# A minibinder on the surface of RsfS

The surface covered by this binder was a patch of aromatic and aliphatic side chains on the ribosomal silencing factor RsfS from Acidobacteriota. It ran across several strands and an adjoining helical stretch, with polar loops and charged residues around its rim. All structures and binding effects described here came from computation, and none is an experimental observation.

Target sequence: MCILSHYSTIRSGAILSGADRNQPDTPLWLVAVRAAESKKATEIKVLDLTGVTSFTDCFVVCTGANARQIQAITEEIGLKLKEHGEFPISMEGYNQAEWVLVDYGDFLVHIFSPRSRAYYDLERLWRNARNVEIPAA

Starting 91-residue minibinder: SRRREEFDKLAEEVLAQPNVADEIFEFLIGNAAIIAMFGRFPESKNPPPDVTYEEYQELLELLRELNEKRGGKFKEDIDDVEEFVEKVFGR

Here is the predicted structure of the unmutated complex.
């Protein structure tokens, strides 16, 4: 049911299509990226999934050096998105801080330890997804 | 399980259409990969992570069968999902 129910919506990601109207608000995935940057996350990538799945529009993927930094990155993303009225549908893996997965609906945020980033290798799994250019801060 | 039966039913209904595009099949594979991610977090309730390793193996077999019936174009994609499933389930 859920796979097919999302099929028809893949083409309307205005941010990922580049069709922003009249200088719109900062896209929410970019809010997450800036929050991660402010906590010194590394290897920050955005993968455009609109051509390969109906589940979500993009992944924000980043790395924290240790559990405390991974948790700090996660908390800052949550704070900044809350300031934009956005709350996660779910958050997984926070306590272990090896792979934190935060589901915001239109995008998923992945915060990995370096070991978990290499082990799960999400970029290989979605190698057909386009890398989204992150604007300079 | 009920989720596996629902997925199988919907996949067959979509793929039985005479002009199902490769993009639809790619979406089935991509969605299976995303659902597998939650196998790493078995206590999650959103989305519900009630698919066992064995059910994922049955799903992968279904995807392979459908891919072969359609010319085998997505073999590498399905192989990558299988490798990922092994990692998230600790195999």
């Amino acid at each position: 049911m859920c796979i097919l129910s999302h099929y028809s919506t893949i083409r309307s990601g205005a941010i990922l299509s580049g069709a922003d109207r009249n200088q719109p608000d900062t896209p929410l995935w970019l809010v997450a990226v800036r929050a991660a940057e402010s906590k010194k996350a590394t290897e920050i990538k955005v993968l455009d999934l609109t051509g390969v799945t109906s589940f979500t529009d993009c992944f924000v993927v980043c790395t924290g050096a240790n559990a405390r930094q991974i948790q700090a990155i996660t908390e800052e993303i949550g704070l900044k998105l809350k300031e934009h009225g956005e709350f996660p549908i779910s958050m997984e893996g926070y306590n272990q801080a090896e792979w934190v997965l935060v589901d915001y609906g239109d995008f998923l945020v992945h915060i990995f330890s370096p070991r978990s980033r290499a082990y799960y290798d999400l970029e290989r799994l979605w190698r057909n997804a386009r890398n989204v250019e992150i604007p300079a801060a | 399980s009920r989720r596996r039966e629902e997925f199988d039913k919907l996949a067959e209904e979509v793929l039985a259409q005479p002009n199902v595009a490769d993009e639809i099949f790619e979406f089935l594979i991509g969605n299976a990969a995303i659902i597998a991610m939650f196998g790493r977090f078995p206590e999650s309730k959103n989305p519900p992570p009630d698919v066992t390793y064995e059910e994922y193996q049955e799903l992968l077999e279904l995807l392979r069968e459908l891919n072969e019936k359609r010319g085998g174009k997505f073999k590498e994609d399905i192989d990558d999902v299988e490798e990922f499933v092994e990692k998230v389930f600790g195999r």

In the starting model, binder helix 2 lay across the target's Phe55, Phe59, Trp99, Leu101 and Trp126, while binder helix 4 met the stretch from Tyr119 to Asn128. Each variant carried one edit to the binder and was compared with the parent, the best design up to that point.

## An outlying loop and helix 4

With Q17D, the variant scored above the starting design and became the parent. Binder position 17 lay in a loop, and neither glutamine nor aspartate held a lasting contact with the target. Elsewhere, the binder's Asn31 and Ile35 reached the target's Phe55 while some peripheral contacts dropped away, but none of this clearly explained the gain.

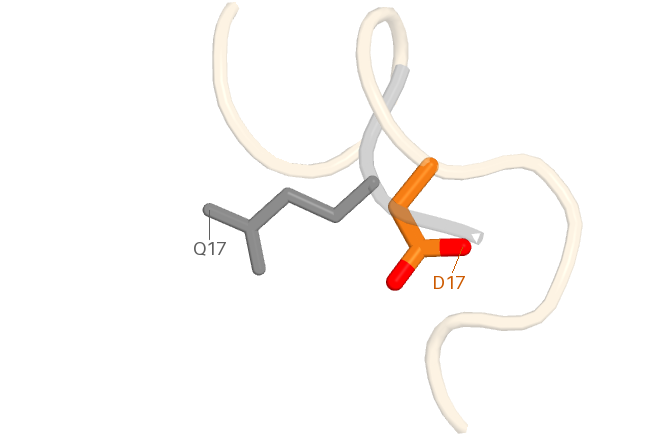
The Q17D site, with no target residue near enough to draw; close-ups show the old side chain in gray, the new one in orange and target residues in blue. Only one of the repeated predictions is pictured each time, with dashes for its possible hydrogen bonds; some don't hold up in repeat predictions, and the text doesn't count them.

F84Y, in helix 4, was predicted to bind worse. The binder's Phe84 had nestled against the target's Tyr120, Leu122 and Leu125, and tyrosine kept only the leucines. An added hydroxyl was plausibly a poor match for such nonpolar surroundings.

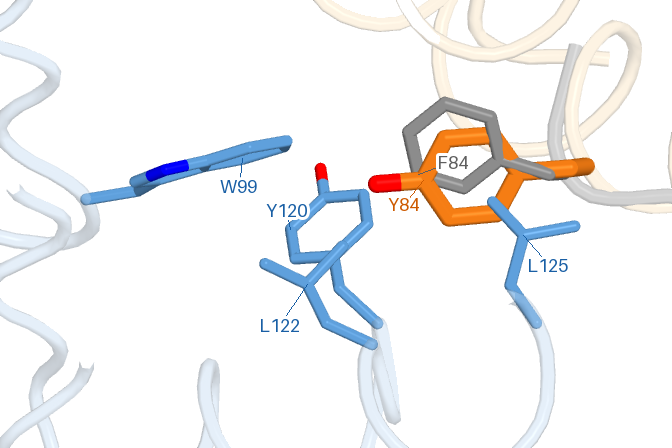
F84Y beside the target's Trp99, Tyr120, Leu122 and Leu125.

Further along that helix, K87L scored level with the parent and was not kept. Leucine gave up the lysine's hydrogen bond to the backbone of target Tyr119 but still rested against Tyr119 and Tyr120. That bond may have been dispensable, or offset by peripheral contacts that returned elsewhere.

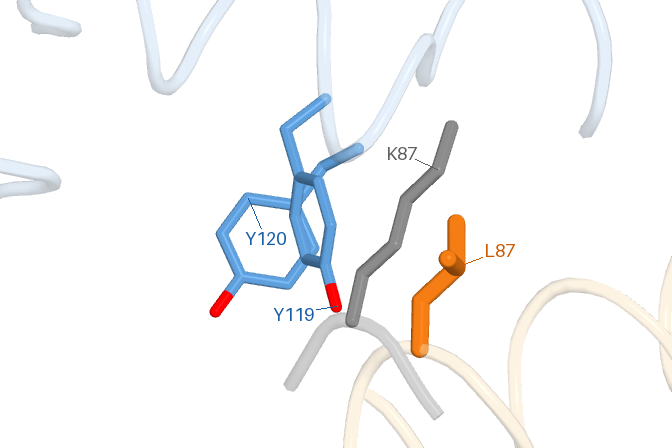
K87L with the target's Tyr119 and Tyr120.

## Helix 2 and the loop that follows it

The N31Y variant scored below the parent. The binder's Asn31, in helix 2, had hydrogen-bonded to target Thr53 and Ser54, including the serine's backbone, and had touched Phe55. Tyrosine lost those bonds and only grazed Thr53 and Phe55. A compact amide can both donate and accept hydrogen bonds, which probably suited this target loop better than a long ring did.

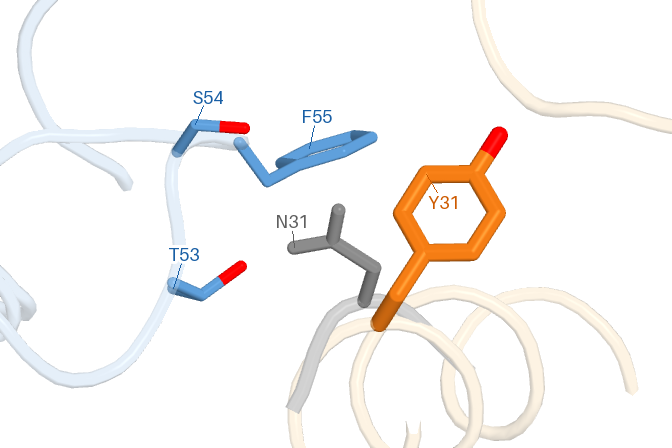
N31Y next to the target's Thr53, Ser54 and Phe55.

One residue earlier, G30A also gave a variant predicted to bind worse. Glycine had merely brushed the target's Val52, Thr53 and Trp126, whereas alanine pressed against Val52. Despite some gains elsewhere, binder Phe27 lost target Gly51, and binder Asn31 lost its bond to the Ser54 backbone. Even a methyl group seemed to disturb how the helix sat against this loop.

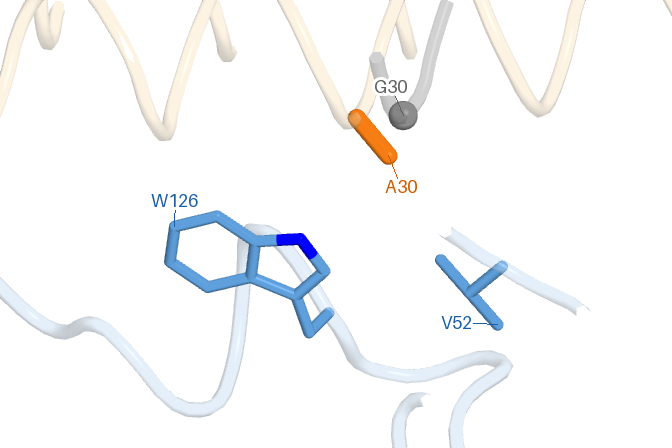
G30A near the target's Val52 and Trp126, with the old binder superimposed on the new pose.

E43K reversed a charge in the binder loop after helix 2, and it scored below the parent. Neither side chain engaged the target consistently, and the only contact change was binder Asn31 settling against target Thr53. The contacts left this decline unexplained.

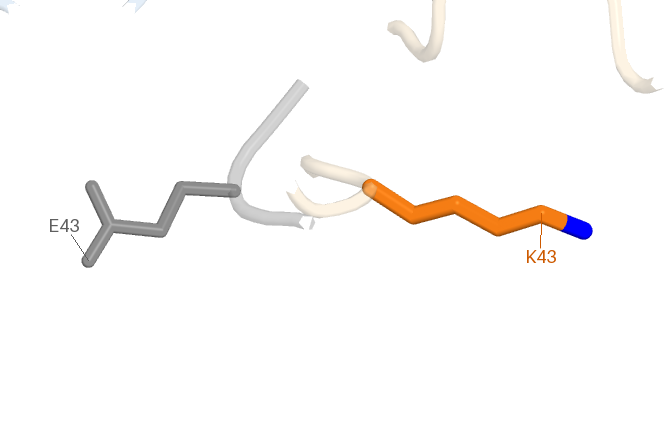
The E43K site, with the old binder overlaid on the new pose and no target residue close enough to show.

Back in helix 2, F27Y left predicted binding essentially unchanged, and the parent stayed. Tyrosine covered the target's Gly51, Val52 and Thr53 as phenylalanine had, and extended to Ser54. This polar edge apparently tolerated a hydroxyl without rewarding it.

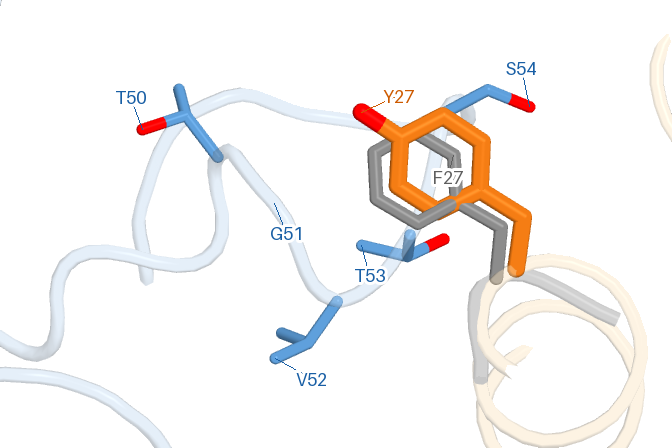
F27Y along the target loop from Thr50 to Ser54.

The variant carrying A33K was predicted to bind better, and it became the parent, with Q17D retained. Alanine at this helix 2 position had touched only the target's Trp126. Lysine lay against both Leu125 and Trp126 and hydrogen-bonded to the Leu125 backbone. Its hydrocarbon stem could cover nonpolar surface while its amino group reached a carbonyl, a likely source of the gain. Other contacts rearranged too, with binder Met37 reaching target Leu122 and binder Asn31 and Ile35 leaving Phe55.

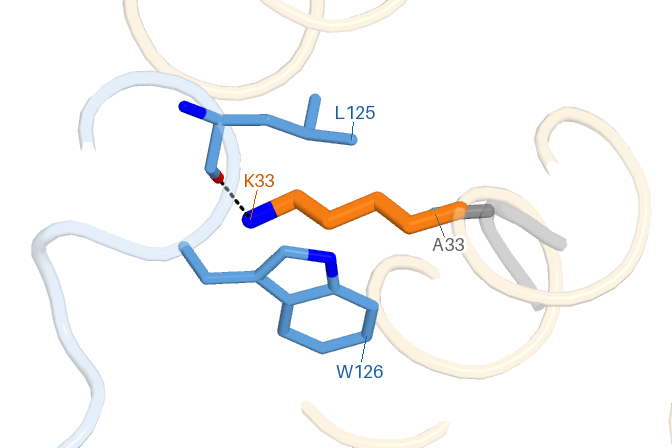
A33K with the target's Leu125 and Trp126.

G30Y scored below this new parent. Where glycine had made only glancing contact, tyrosine leaned on the target's Val52 and Trp126 and reached Asn128, forming a hydrogen bond there. However, the binder moved on the target: its Arg2 and Arg3 left Phe55, and its Phe27 again lost Gly51. Together with the alanine result, this suggested that the close approach of helix 2 left little room for a side chain.

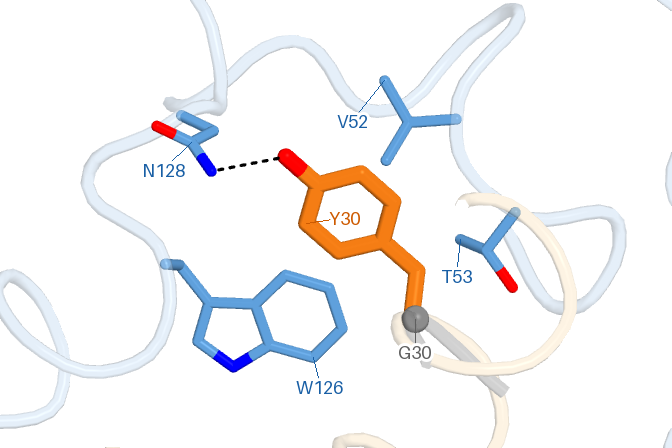
G30Y among the target's Val52, Thr53, Trp126 and Asn128, with the old binder superimposed on the new pose.

For F27I, the prediction was on a par with the parent, and the edit was set aside. Isoleucine preserved the contacts with target Gly51, Val52 and Thr53 and added Ser54, just as tyrosine had. The position seemed to accept varied hydrophobic shapes, with no need for a ring.

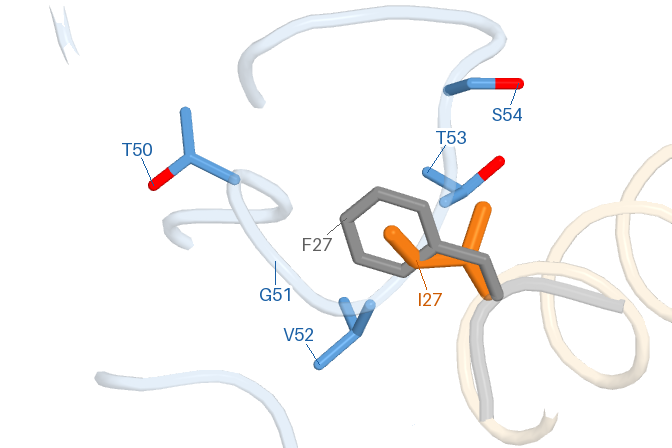
F27I beside target residues Thr50 through Ser54.

S44H, in the loop after helix 2, scored about even with the parent and was not adopted. Serine had hydrogen-bonded to the target's Glu92, while histidine found no regular partner. A bond at the rim competes with water, which may be why losing it mattered so little.

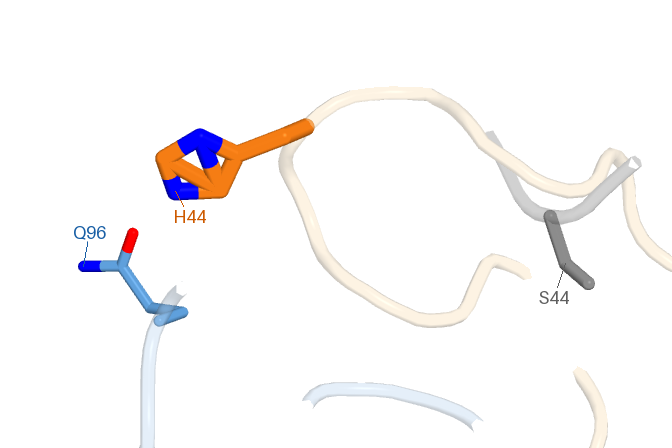
S44H near the target's Gln96, with the old binder overlaid on the new pose.

In the same loop, F41R was predicted to bind about as well as the parent, which remained in place. Phenylalanine had spread over the target's Glu92, Gly93, Trp99 and Leu101. Arginine kept Trp99 and formed a salt bridge with Glu92, while neighboring binder Arg40 lost its hold on Trp99 and Tyr120. The new charge pair may have compensated for the lost packing.

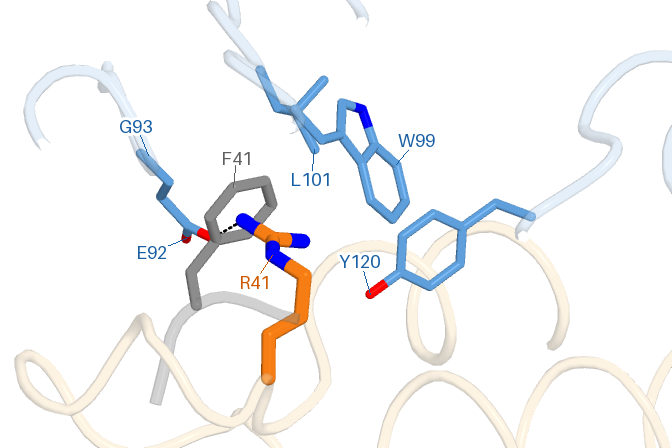
F41R with the target's Glu92, Gly93, Trp99, Leu101 and Tyr120.

## Helices 4 and 1

F84Y, now made in the parent containing Lys33, again scored below it. This time tyrosine kept the target's Tyr120, Leu122 and Leu125 and hydrogen-bonded to the Tyr120 backbone. It lost the phenylalanine's contact with Trp99, however, and binder Lys87 slipped off Tyr120. In both backgrounds, the hydroxyl appeared to unsettle the fit among the target's aromatic residues, even when it found a bonding partner.

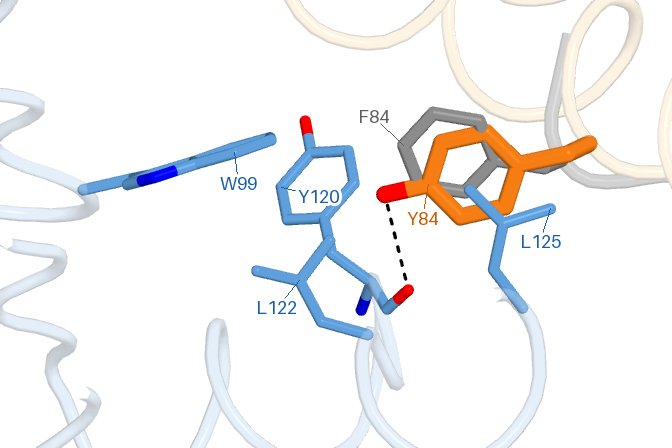
F84Y in the Lys33 background, surrounded by the target's Trp99, Tyr120, Leu122 and Leu125.

Near the start of helix 1, R2A made no appreciable difference to predicted binding and was not carried forward. Arginine had lain against the target's Phe55 and formed a salt bridge with Asp103, and alanine did neither. Chain ends are often mobile and exposed, so these contacts may have contributed little.

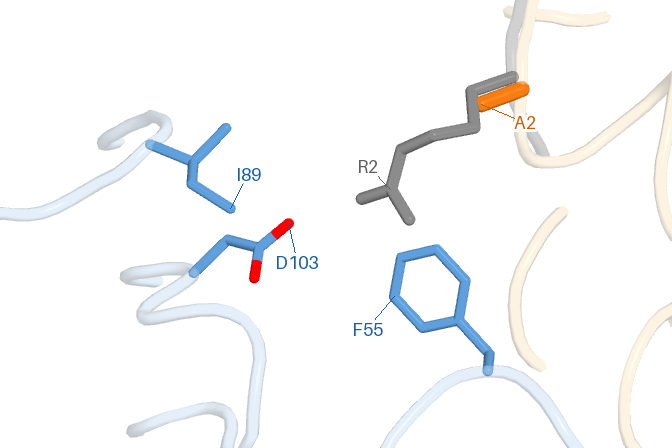
R2A near the target's Phe55, Ile89 and Asp103.

## The middle of helix 2

With K33E, the variant scored far below the parent. Glutamate still lay against the target's Leu125 and Trp126 and even hydrogen-bonded to Trp126, but the bond to the Leu125 backbone was gone. A carboxylate cannot donate a hydrogen bond to a carbonyl, and its negative charge was probably unwelcome near that oxygen. Binder Met37 also lost target Leu122, and binder Arg40 lost its packing against Tyr120.

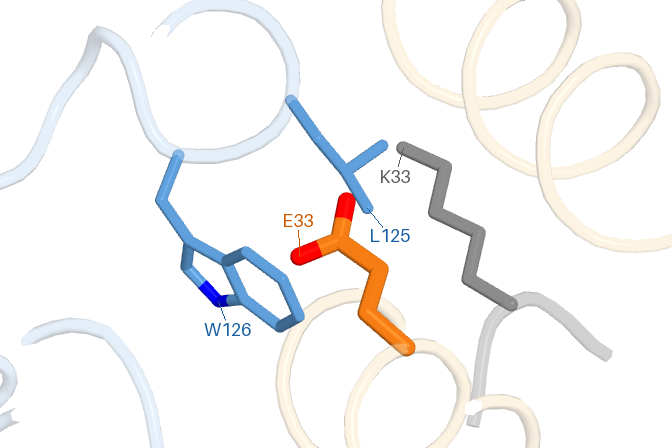
K33E alongside the target's Leu125 and Trp126.

F38K was predicted to bind worse than the parent. The binder's Phe38 had rested on the target's Glu92 and Leu101, and lysine abandoned both for a salt bridge with Asp103. Binder Arg3 also paired with Asp103, while binder Arg2 left Phe55. The new charge pairs apparently did not make up for removing a ring from the hydrophobic strand surface.

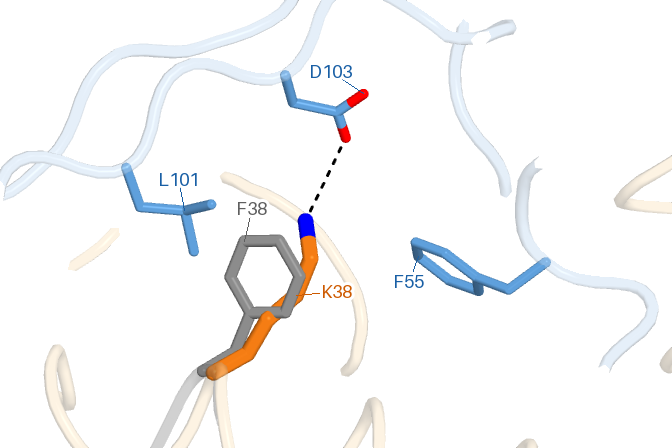
F38K near the target's Phe55, Leu101 and Asp103, with the old binder superimposed on the new pose.

K33L scored below the parent, though not as steeply as the glutamate variant. Leucine kept the target's Trp126 but lost both the packing and the backbone bond at Leu125, and binder Met37 again left target Leu122. Among alanine, glutamate, leucine and lysine, only lysine offered a long stem tipped with a positive hydrogen-bond donor, which plausibly explained its advantage.

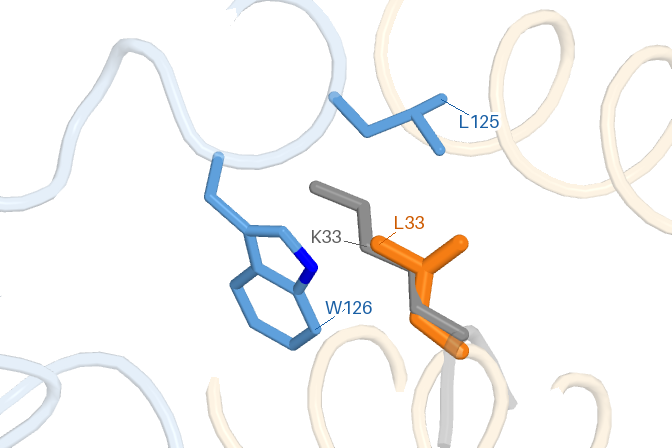
K33L next to the target's Leu125 and Trp126.

## What the RsfS surface favors

The best design overall carried Q17D and A33K. It scored far above the starting design, and its interface was predicted with confidence.

Final sequence: SRRREEFDKLAEEVLADPNVADEIFEFLIGNAKIIAMFGRFPESKNPPPDVTYEEYQELLELLRELNEKRGGKFKEDIDDVEEFVEKVFGR

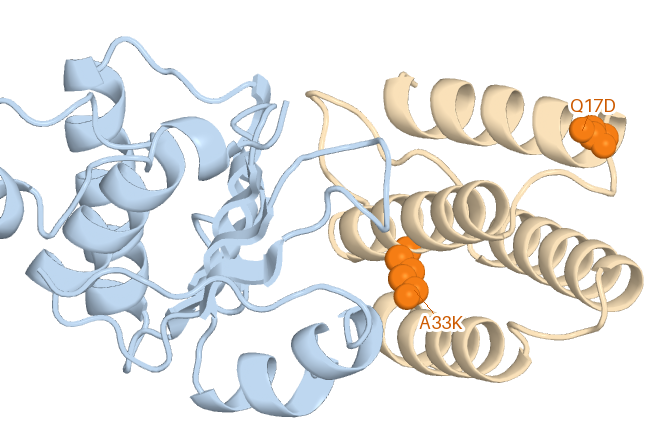
The whole final complex, with the target in pale blue, the binder in pale orange and the side chains changed by Q17D and A33K as orange spheres.

The predictions favored a hydrophobic center, with binder Phe38 over target Leu101 and binder Phe84 among Trp99, Tyr120, Leu122 and Leu125. Binder Ile34 and Met37 also occupied this center, and binder Asp80 and Glu83 paired with target Arg124, but those positions were never varied.

Along helix 2, the models preferred glycine at 30 for a close approach, asparagine at 31 to bond with target Thr53 and Ser54, and lysine at 33 to lie along Trp126 and reach the Leu125 backbone. Binder positions 2, 27, 41, 44 and 87 tolerated the replacements tried. Aspartate at 17 and glutamate at 43 were preferred for reasons the contacts did not reveal.

The features to avoid, by these predictions, were added bulk at binder positions 30 and 31, lysine in place of the ring at 38, a hydroxyl at 84 and, most strongly, a negative charge at 33. A new hydrogen bond or salt bridge was no guarantee of better predicted binding when it came at the expense of the surrounding fit.